RsfS is a ribosomal silencing factor from Staphylococcus, a protein that keeps the two ribosomal subunits from joining. The site considered here spans the face of a β-sheet and the loops and helical turns beside it.

Target sequence: MQVEQILDIAIKAVESKKAEEVISLNLEGIHDMADYFVICHGSNELQVQAIGRAVKEAADKEGINVSVFEGLNEARWILLDLSGVIVHIFHKDERGYYNIEKLYRDAPMKTYEEAY

The starting design is a 90-residue minibinder: RRRKVIIKEKESNYFSKEDLENLAEKAIEAVRNKKGARIVHLDLELESGEEVDVTLLVLSNGNKYHIPFVRVDDDGEVEVGWMEVEEVEQ

This is the structural model for those sequences.
Amino acid sequence: MQVEQILDIAIKAVESKKAEEVISLNLEGIHDMADYFVICHGSNELQVQAIGRAVKEAADKEGINVSVFEGLNEARWILLDLSGVIVHIFHKDERGYYNIEKLYRDAPMKTYEEAY
Amino acid sequence: RRRKVIIKEKESNYFSKEDLENLAEKAIEAVRNKKGARIVHLDLELESGEEVDVTLLVLSNGNKYHIPFVRVDDDGEVEVGWMEVEEVEQ
Repeated sequence: MQVEQILDIAIKAVESKKAEEVISLNLEGIHDMADYFVICHGSNELQVQAIGRAVKEAADKEGINVSVFEGLNEARWILLDLSGVIVHIFHKDERGYYNIEKLYRDAPMKTYEEAY
Repeated sequence: RRRKVIIKEKESNYFSKEDLENLAEKAIEAVRNKKGARIVHLDLELESGEEVDVTLLVLSNGNKYHIPFVRVDDDGEVEVGWMEVEEVEQ
């Protein structure tokens, strides 16, 4: 499976649970440790958990190896590693504190509409 | 066989070089034998003697580690920078 297909699966999964301010960062030109970051947030702990579970379930359905799935219970920062597509799901109160996108402001970024 | 940790340090206004080396060593040990992205929580004693709680993101491919940031709880600031760490044979 191509990494762009994995990215599309991850984006659709977070959108299915109405994740907010969804972005992707293309890291292929920056380092060789990951291909993409997907960053989004939920409004409360239950939504954050639902987003995380939706990503895990979508990956399992497509046979994508999920090497990391952390932070689900705390629901403040969930991290999933989908074979080089790294999904960050924040509680809305934590996203600005860590501000991961600031570290990668030079990476090509795509934003996704919240109309869903 | 001994391994050396090499840091390609990025800018840091908070951590000394020695603090970054100690941080890198602790981060690598916390993720040893684990691949991918991990969130790591550490207690760190700075060269100044100050003790801080830090949260960092570690990306690993087996022998190379990328640590894009360190959060210091007491300061409320995110250390912005890239720290690339390699283990090399000595």

All structures and outcomes here are computed predictions, not measurements. Each mutant is compared with the template, the best design so far. Swaps are always in the binder, and contacts run from a binder residue to its target partners.

## Positions 65 and 73

Q: Tyr65 grazes the target's Met33, while Asp73 has no steady partner. What does Tyr65→Met/Asp73→Glu do?

A: Predicted binding is about unchanged, so the template stays. The longer Glu73 hydrogen-bonds to Tyr97, but Leu57 loses contact with Leu79, perhaps offsetting the gain.

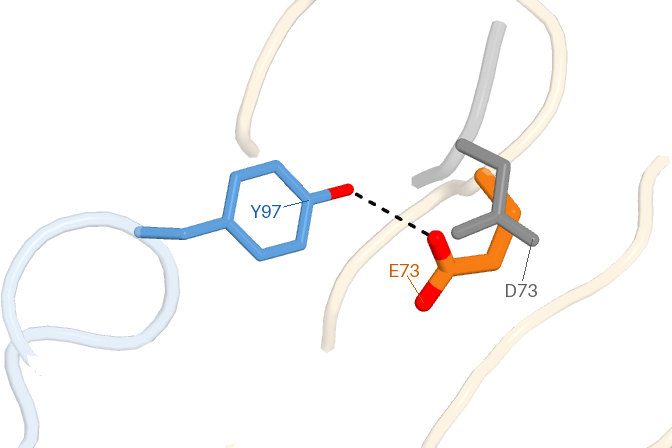
Asp73→Glu beside Tyr97, with the old side chain gray, the new one orange and target residues blue. These views use one predicted model apiece and draw its polar contacts as dashes; only those that persist from model to model count as bonds in the text.

## Positions 39, 71, 78 and 80

Q: Ile39 rests on the target's Trp77 and Leu79 and makes a backbone hydrogen bond to Glu70. Val78 meets Tyr97, Val80 meets Leu103, and Arg71 has no steady contact. How does Ile39→Glu/Arg71→Met/Val78→Met/Val80→Tyr fare?

A: It ranks worse, and no reliable binding arrangement emerges. A carboxylate facing hydrophobic residues and the acidic Glu70 is a plausible cause, though any of the swaps could contribute.

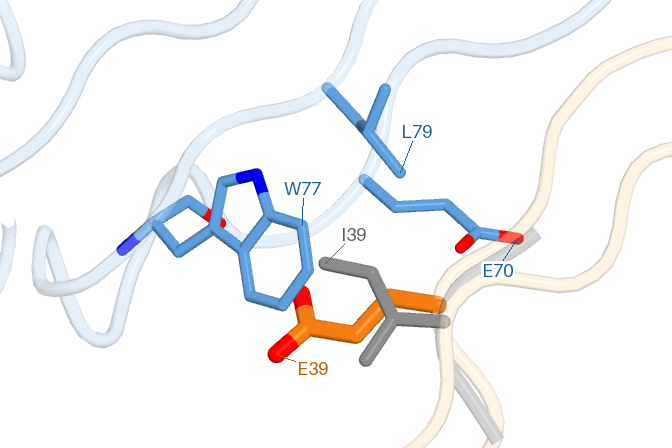
Ile39→Glu with the target's Glu70, Trp77 and Leu79.

## Positions 39 and 71

Q: What about Ile39→Val/Arg71→Ala, trimming the same Trp77/Leu79 contact and the unpartnered arginine?

A: It ranks about level and is not adopted. Val39 keeps Trp77 but gives up Leu79 and the Glu70 bond. A smaller hydrophobic side chain seems tolerable here.

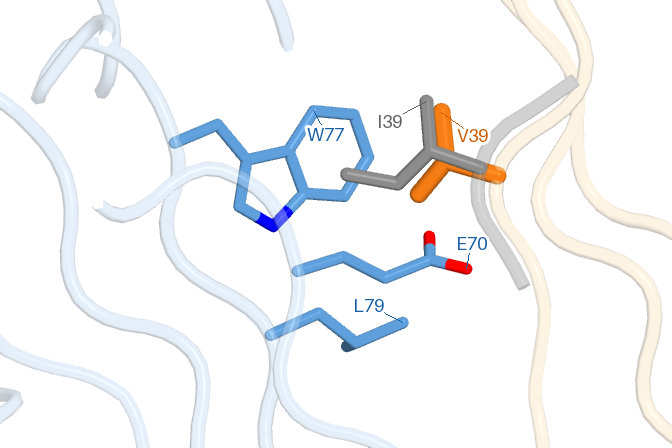
Ile39→Val with the target's Glu70, Trp77 and Leu79.

## Positions 68 and 80

Q: Pro68, in a strand, brushes the target's Leu103 and Tyr104, and loop residue Val80 lies against Leu103. What follows from Pro68→Ala/Val80→Ala?

A: Computed binding goes up, making this the template. The alanines keep the same contacts, so those don't explain it. Proline lacks a backbone NH, and removing it may help the strand.

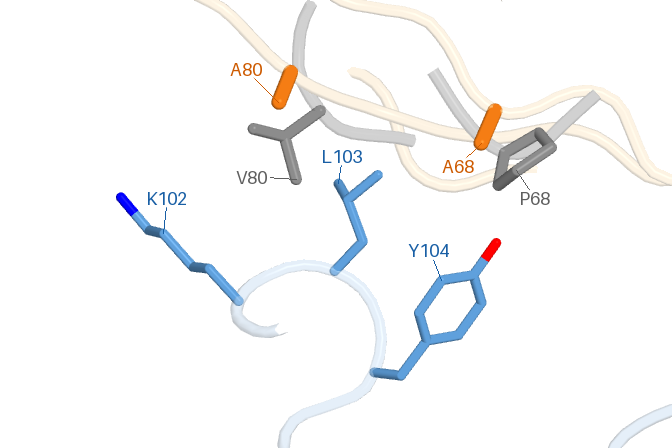
Pro68→Ala/Val80→Ala near the target's Lys102, Leu103 and Tyr104.

## Positions 61 and 65

Q: Asn61 now hydrogen-bonds to the backbone of the target's Asp32, and Tyr65 skims Met33. How does Asn61→Arg/Tyr65→Trp compare?

A: It is a poorer predicted binder. Arg61 leans on Met33 without the backbone bond, and Trp65 adds little, although Glu84 gains a hydrogen bond to His31. The short amide may fit this loop better.

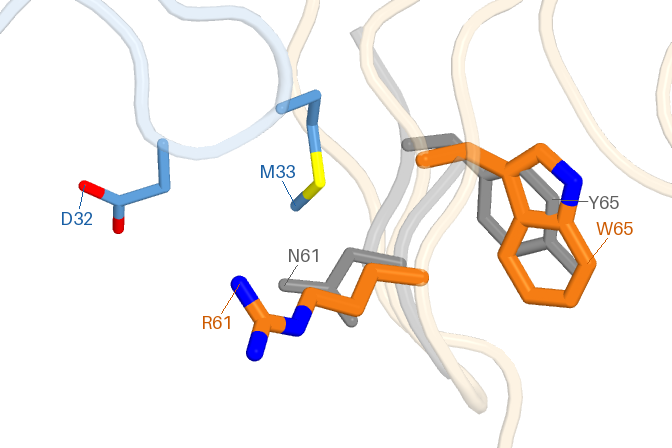
Asn61→Arg/Tyr65→Trp beside the target's Asp32 and Met33.

## Positions 59 and 78

Q: Leu59 sits against the target's Met33 and Phe37, while Val78 now only brushes Tyr97. What does Leu59→Ile/Val78→Leu change?

A: The pair is computed to be unfavorable. Ile59 keeps both partners and adds Ile86, Leu78 stays peripheral, and Trp82 and Glu84 reach His31. The contacts offer no clear explanation, though isoleucine's branching near the backbone may fit less well.

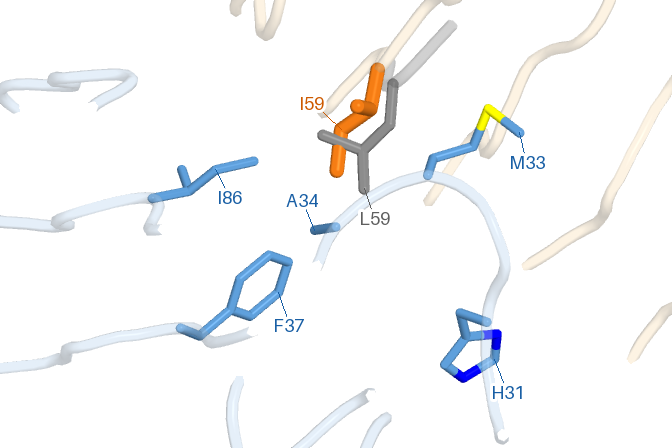
Leu59→Ile among the target's His31, Met33, Phe37 and Ile86.

## Positions 38, 39, 57 and 65

Q: Arg38 forms a salt bridge with the target's Glu70, Ile39 covers Trp77 and Leu79, Leu57 nestles among Phe37, Leu79 and His88, and Tyr65 grazes Met33. What comes of Arg38→Met/Ile39→Leu/Leu57→Tyr/Tyr65→Met?

A: It ranks far worse. Tyr57 touches more of the target and hydrogen-bonds to His88, but the salt bridge disappears, Leu39 misses Leu79, and Ala37 loses its backbone bond to Asp81. The larger ring may wedge the surfaces apart.

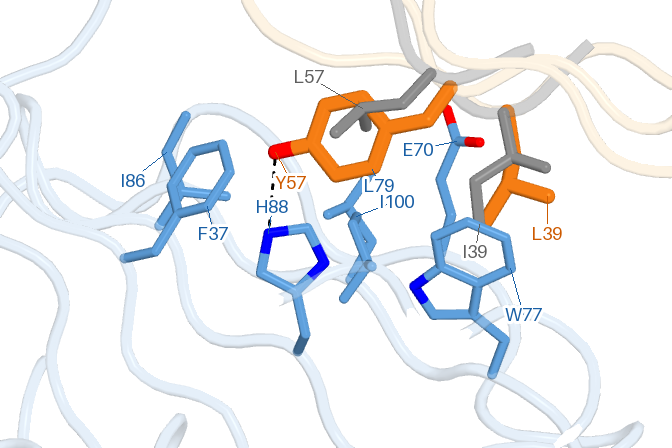
Leu57→Tyr/Ile39→Leu with the target's Phe37, Trp77, Leu79 and His88.

## Positions 64 and 84

Q: Lys64 lightly touches the target's Asp32 and Met33, and Glu84 does the same with His31 and Met33. What is the effect of Lys64→Arg/Glu84→Asn?

A: It is predicted to improve binding and becomes the template. Arg64 forms a salt bridge with Asp32, and Asn84 hydrogen-bonds to the Ile30 backbone. Leu59 also gains His31, and Arg71 gains Tyr98, though Glu11 now lies near the like-charged Asp106. Both new side chains seem to complement this acidic loop.

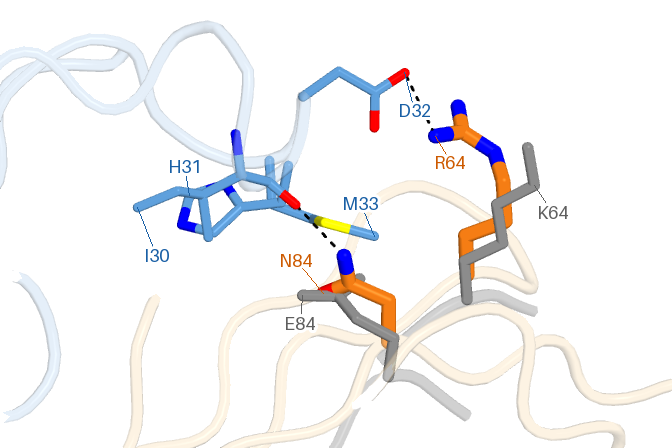
Lys64→Arg/Glu84→Asn along the target's loop from Ile30 to Met33.

## Positions 35 and 41

Q: Lys35 skims the target's Ser67 and Val68, and His41 skims Tyr98. Where does Lys35→Glu/His41→Arg land?

A: Computed binding holds roughly steady, and the template stands. Glu35 remains marginal. Arg41 hydrogen-bonds to Tyr98, but Val70 loses that same tyrosine, possibly an even trade.

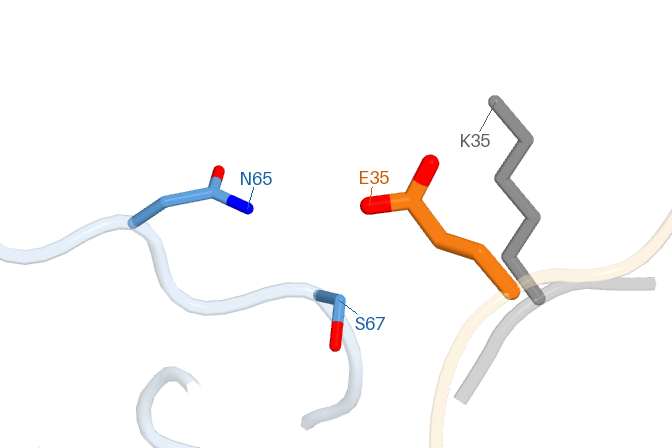
Lys35→Glu near the target's Asn65 and Ser67.

## Positions 38, 59, 64 and 69

Q: Arg38 and Arg64 pair with the target's Glu70 and Asp32. Leu59 contacts His31, Met33 and Phe37, and Phe69 brushes Leu103. How does Arg38→Trp/Leu59→Val/Arg64→Phe/Phe69→Trp do?

A: Computed binding drops sharply. Trp38 lies on Val68 and Glu70, and Phe64 on Met33, but both salt bridges are gone. Val59 loses His31 and Phe37 while picking up Ile86. Aromatic bulk probably cannot replace charge pairing here.

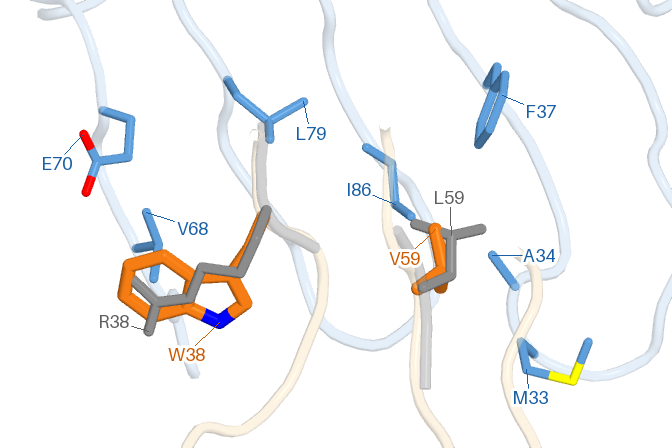
Leu59→Val/Arg38→Trp with the target's Met33, Phe37, Val68, Glu70 and Ile86.

## Positions 37 and 64

Q: Ala37 touches the target's Ile86 and bonds through its backbone to Asp81, while Arg64 pairs with Asp32. What happens with Ala37→Met/Arg64→Asn?

A: It is a much poorer predicted binder. Met37 spreads over Phe37, Leu79 and Ile86 but loses the backbone bond, and Asn64 makes no salt bridge. Leu57 also loses Leu79, suggesting that methionine crowds the patch.

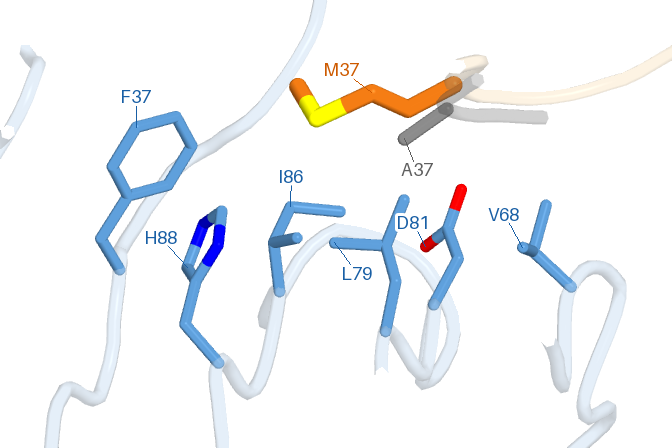
Ala37→Met with the target's Phe37, Leu79, Asp81 and Ile86.

## Positions 36, 57, 59 and 66

Q: Gly36 grazes the target's Ser67, Val68 and Asp81. Leu57 and Leu59 flank Phe37, and His66 touches His31 and hydrogen-bonds to Tyr104. What does Gly36→Leu/Leu57→Phe/Leu59→Ile/His66→Met bring?

A: The combination is computed to be strongly unfavorable. Leu36 reaches Leu79, Asp81 and Ile86, and Phe57 adds Trp77, but the binder shifts. Ala37 loses Asp81 and Ile86, while Met66 cannot keep the Tyr104 bond. Extra bulk is a likely culprit.

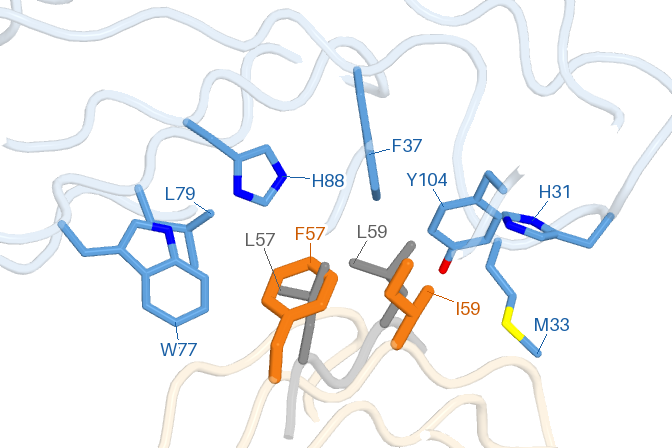
Leu57→Phe/Leu59→Ile with the target's Met33, Phe37, Trp77, Leu79 and His88.

## Positions 11, 41, 74 and 78

Q: Glu11 sits near the target's Asp106, His41 brushes Tyr98, and Asp74 and Val78 have no steady partners. How does Glu11→Lys/His41→Arg/Asp74→Gly/Val78→Leu rank?

A: It ranks better and takes over as template. Arg41 hydrogen-bonds to Tyr98 and Asn61 regains the Asp32 backbone, while Gly74 and Leu78 make no lasting contact. Lys11 merely trades one like-charged neighbor for another, Arg105. A more positive binder may suit this acidic target, but no swap can be singled out.

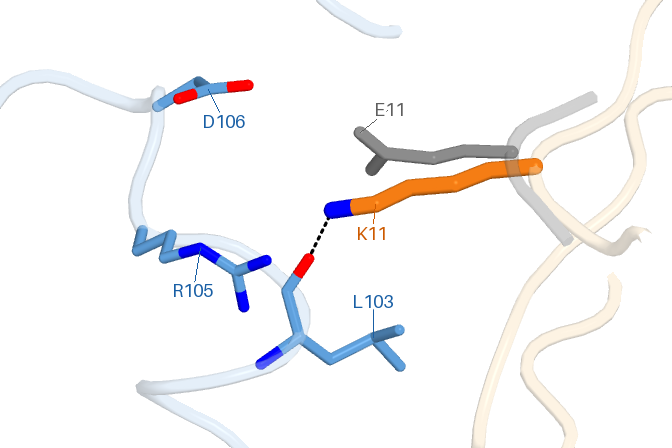
Glu11→Lys near the target's Leu103, Arg105 and Asp106.

## Positions 41, 60, 68 and 81

Q: Arg41 bonds to the target's Tyr98. Ser60 skims Met33, Ala68 skims Leu103 and Tyr104, and Gly81 skims Leu103. What results from Arg41→Phe/Ser60→Arg/Ala68→Glu/Gly81→Gln?

A: It is predicted to impair binding greatly. Phe41 loses the Tyr98 bond. Glu68 presses against Leu103 and hydrogen-bonds to Tyr104, while His66 loses that tyrosine, suggesting competition for space. Arg60 and Gln81 stay marginal.

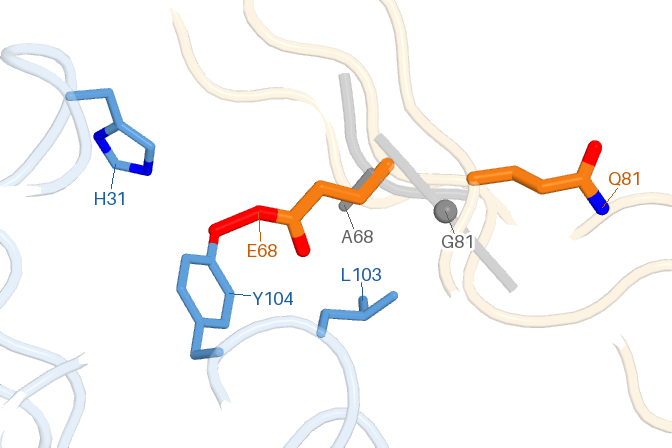
Ala68→Glu/Gly81→Gln with the target's His31, Leu103 and Tyr104.

## Positions 36 and 64

Q: Gly36 lies lightly against the target's Ser67, Val68 and Asp81, and Arg64 pairs with Asp32. What about Gly36→His/Arg64→Asn?

A: Computed binding goes down. His36 finds nothing new, and its neighbor Ala37 loses Asp81 and Ile86, as it did beside Leu36. This loop may need glycine's small size or flexibility. Asn64 rests on Met33 without a salt bridge, which could matter as much.

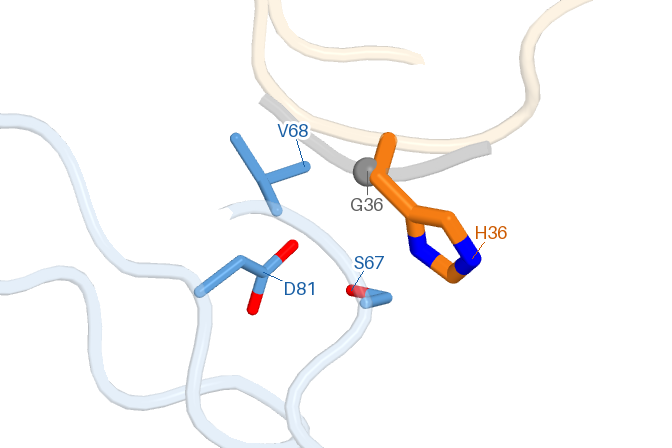
Gly36→His near the target's Ser67, Val68 and Asp81.

## Positions 57 and 73

Q: Leu57 contacts the target's Phe37, Leu79 and His88, and Asp73 now hydrogen-bonds to Tyr97. How does Leu57→Ala/Asp73→Gln turn out?

A: This mutant ranks much worse. Ala57 reaches only Trp77, and Gln73 drops the hydrogen bond. Arg41 and Thr55 both lose Tyr98. An underfilled hydrophobic center probably unsettles the surrounding contacts.

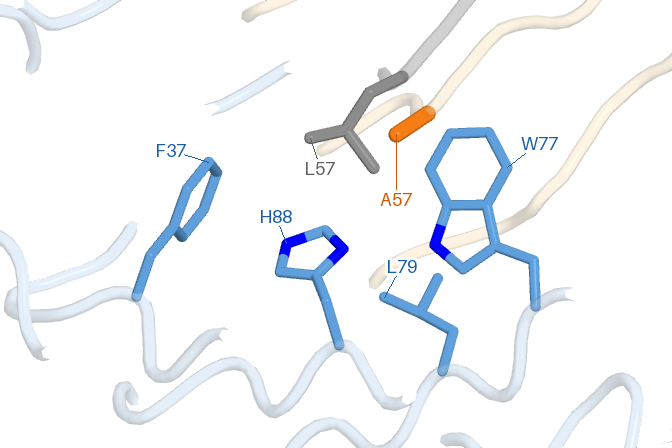
Leu57→Ala with the target's Phe37, Trp77, Leu79 and His88.

## Positions 57 and 68

Q: With Leu57 in that same patch and Ala68 brushing the target's Leu103 and Tyr104, what does Leu57→Glu/Ala68→Tyr do?

A: Predicted binding falls steeply. Glu57 hydrogen-bonds to His88 but abandons Phe37 and Leu79. Tyr68 meets Ile100, Leu103 and the Tyr98 backbone, while Arg71 loses Tyr98 and the Tyr97 backbone. The new bonds probably cannot repay the cost of placing a charge in a hydrophobic patch.

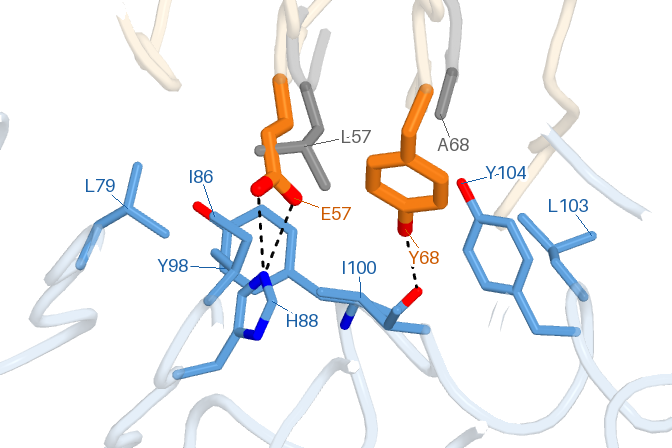
Leu57→Glu/Ala68→Tyr with the target's Leu79, His88, Tyr98, Ile100 and Leu103.

## Positions 11, 17, 18 and 41

Q: Lys11 lies near the target's Arg105, Arg41 bonds to Tyr98, and helix residues Lys17 and Glu18 have no steady contacts. How does Lys11→Glu/Lys17→Arg/Glu18→Ser/Arg41→His compare?

A: It is computed to be unfavorable. Glu11 just grazes Leu103, His41 loses the Tyr98 bond, and the helix stays out of contact. Reverting positions 11 and 41 hints that they help together, though the helix swaps cloud that inference.

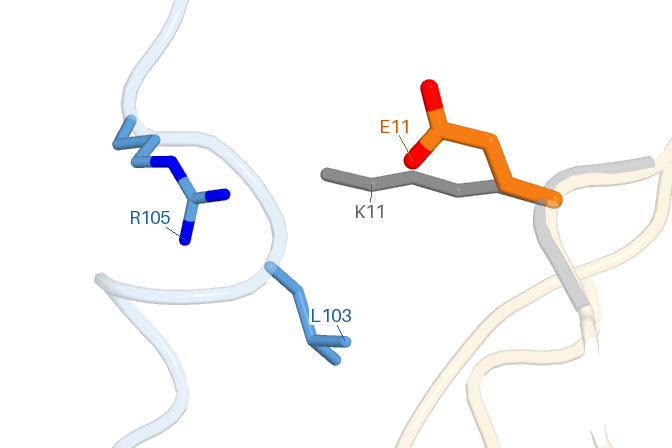
Lys11→Glu near the target's Leu103 and Arg105.

## What the target wants

The best design carries Glu11→Lys/His41→Arg/Lys64→Arg/Pro68→Ala/Asp74→Gly/Val78→Leu/Val80→Ala/Glu84→Asn. It ranks far better than the start, and its interface is predicted with confidence.

Final sequence: RRRKVIIKEKKSNYFSKEDLENLAEKAIEAVRNKKGARIVRLDLELESGEEVDVTLLVLSNGNRYHIAFVRVDGDGELEAGWMNVEEVEQ

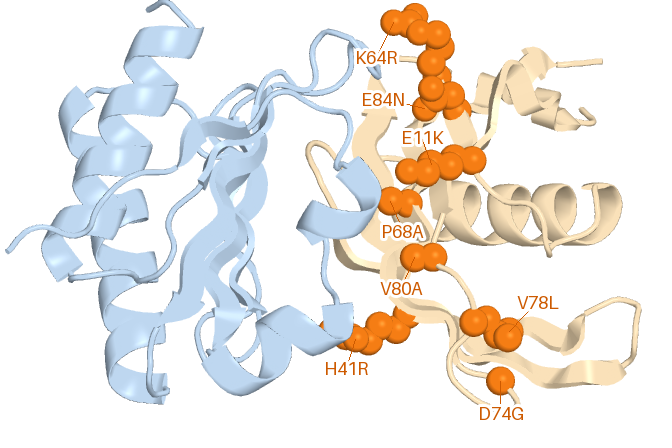
The final complex, with the target pale blue, the binder pale orange and side chains that differ from the start as orange spheres.

Swaps always came in groups, so lessons about single positions are inferences. The predictions favor medium-sized hydrophobic side chains at the center: binder Leu57 and Leu59 over the target's Phe37, Leu79, His88 and Met33, with isoleucine or valine at 39 against Trp77. Every mutant replacing either leucine ranks worse.

Around that center, they favor well-matched polar partners. Binder Arg38 and Arg64 pair with the target's Glu70 and Asp32, and Asn61 and Asn84 bond to the backbone of Asp32 and Ile30. Binder Arg41, His66, Arg71 and Asp73 hydrogen-bond to the target's tyrosines 97, 98 and 104.

Binder positions 36, 37 and 68 appear best kept small, preserving Ala37's backbone bond to Asp81 and leaving room near Tyr104. The predictions argue against charge in the hydrophobic center, giving up either salt bridge, and adding bulk simply to touch more of the target.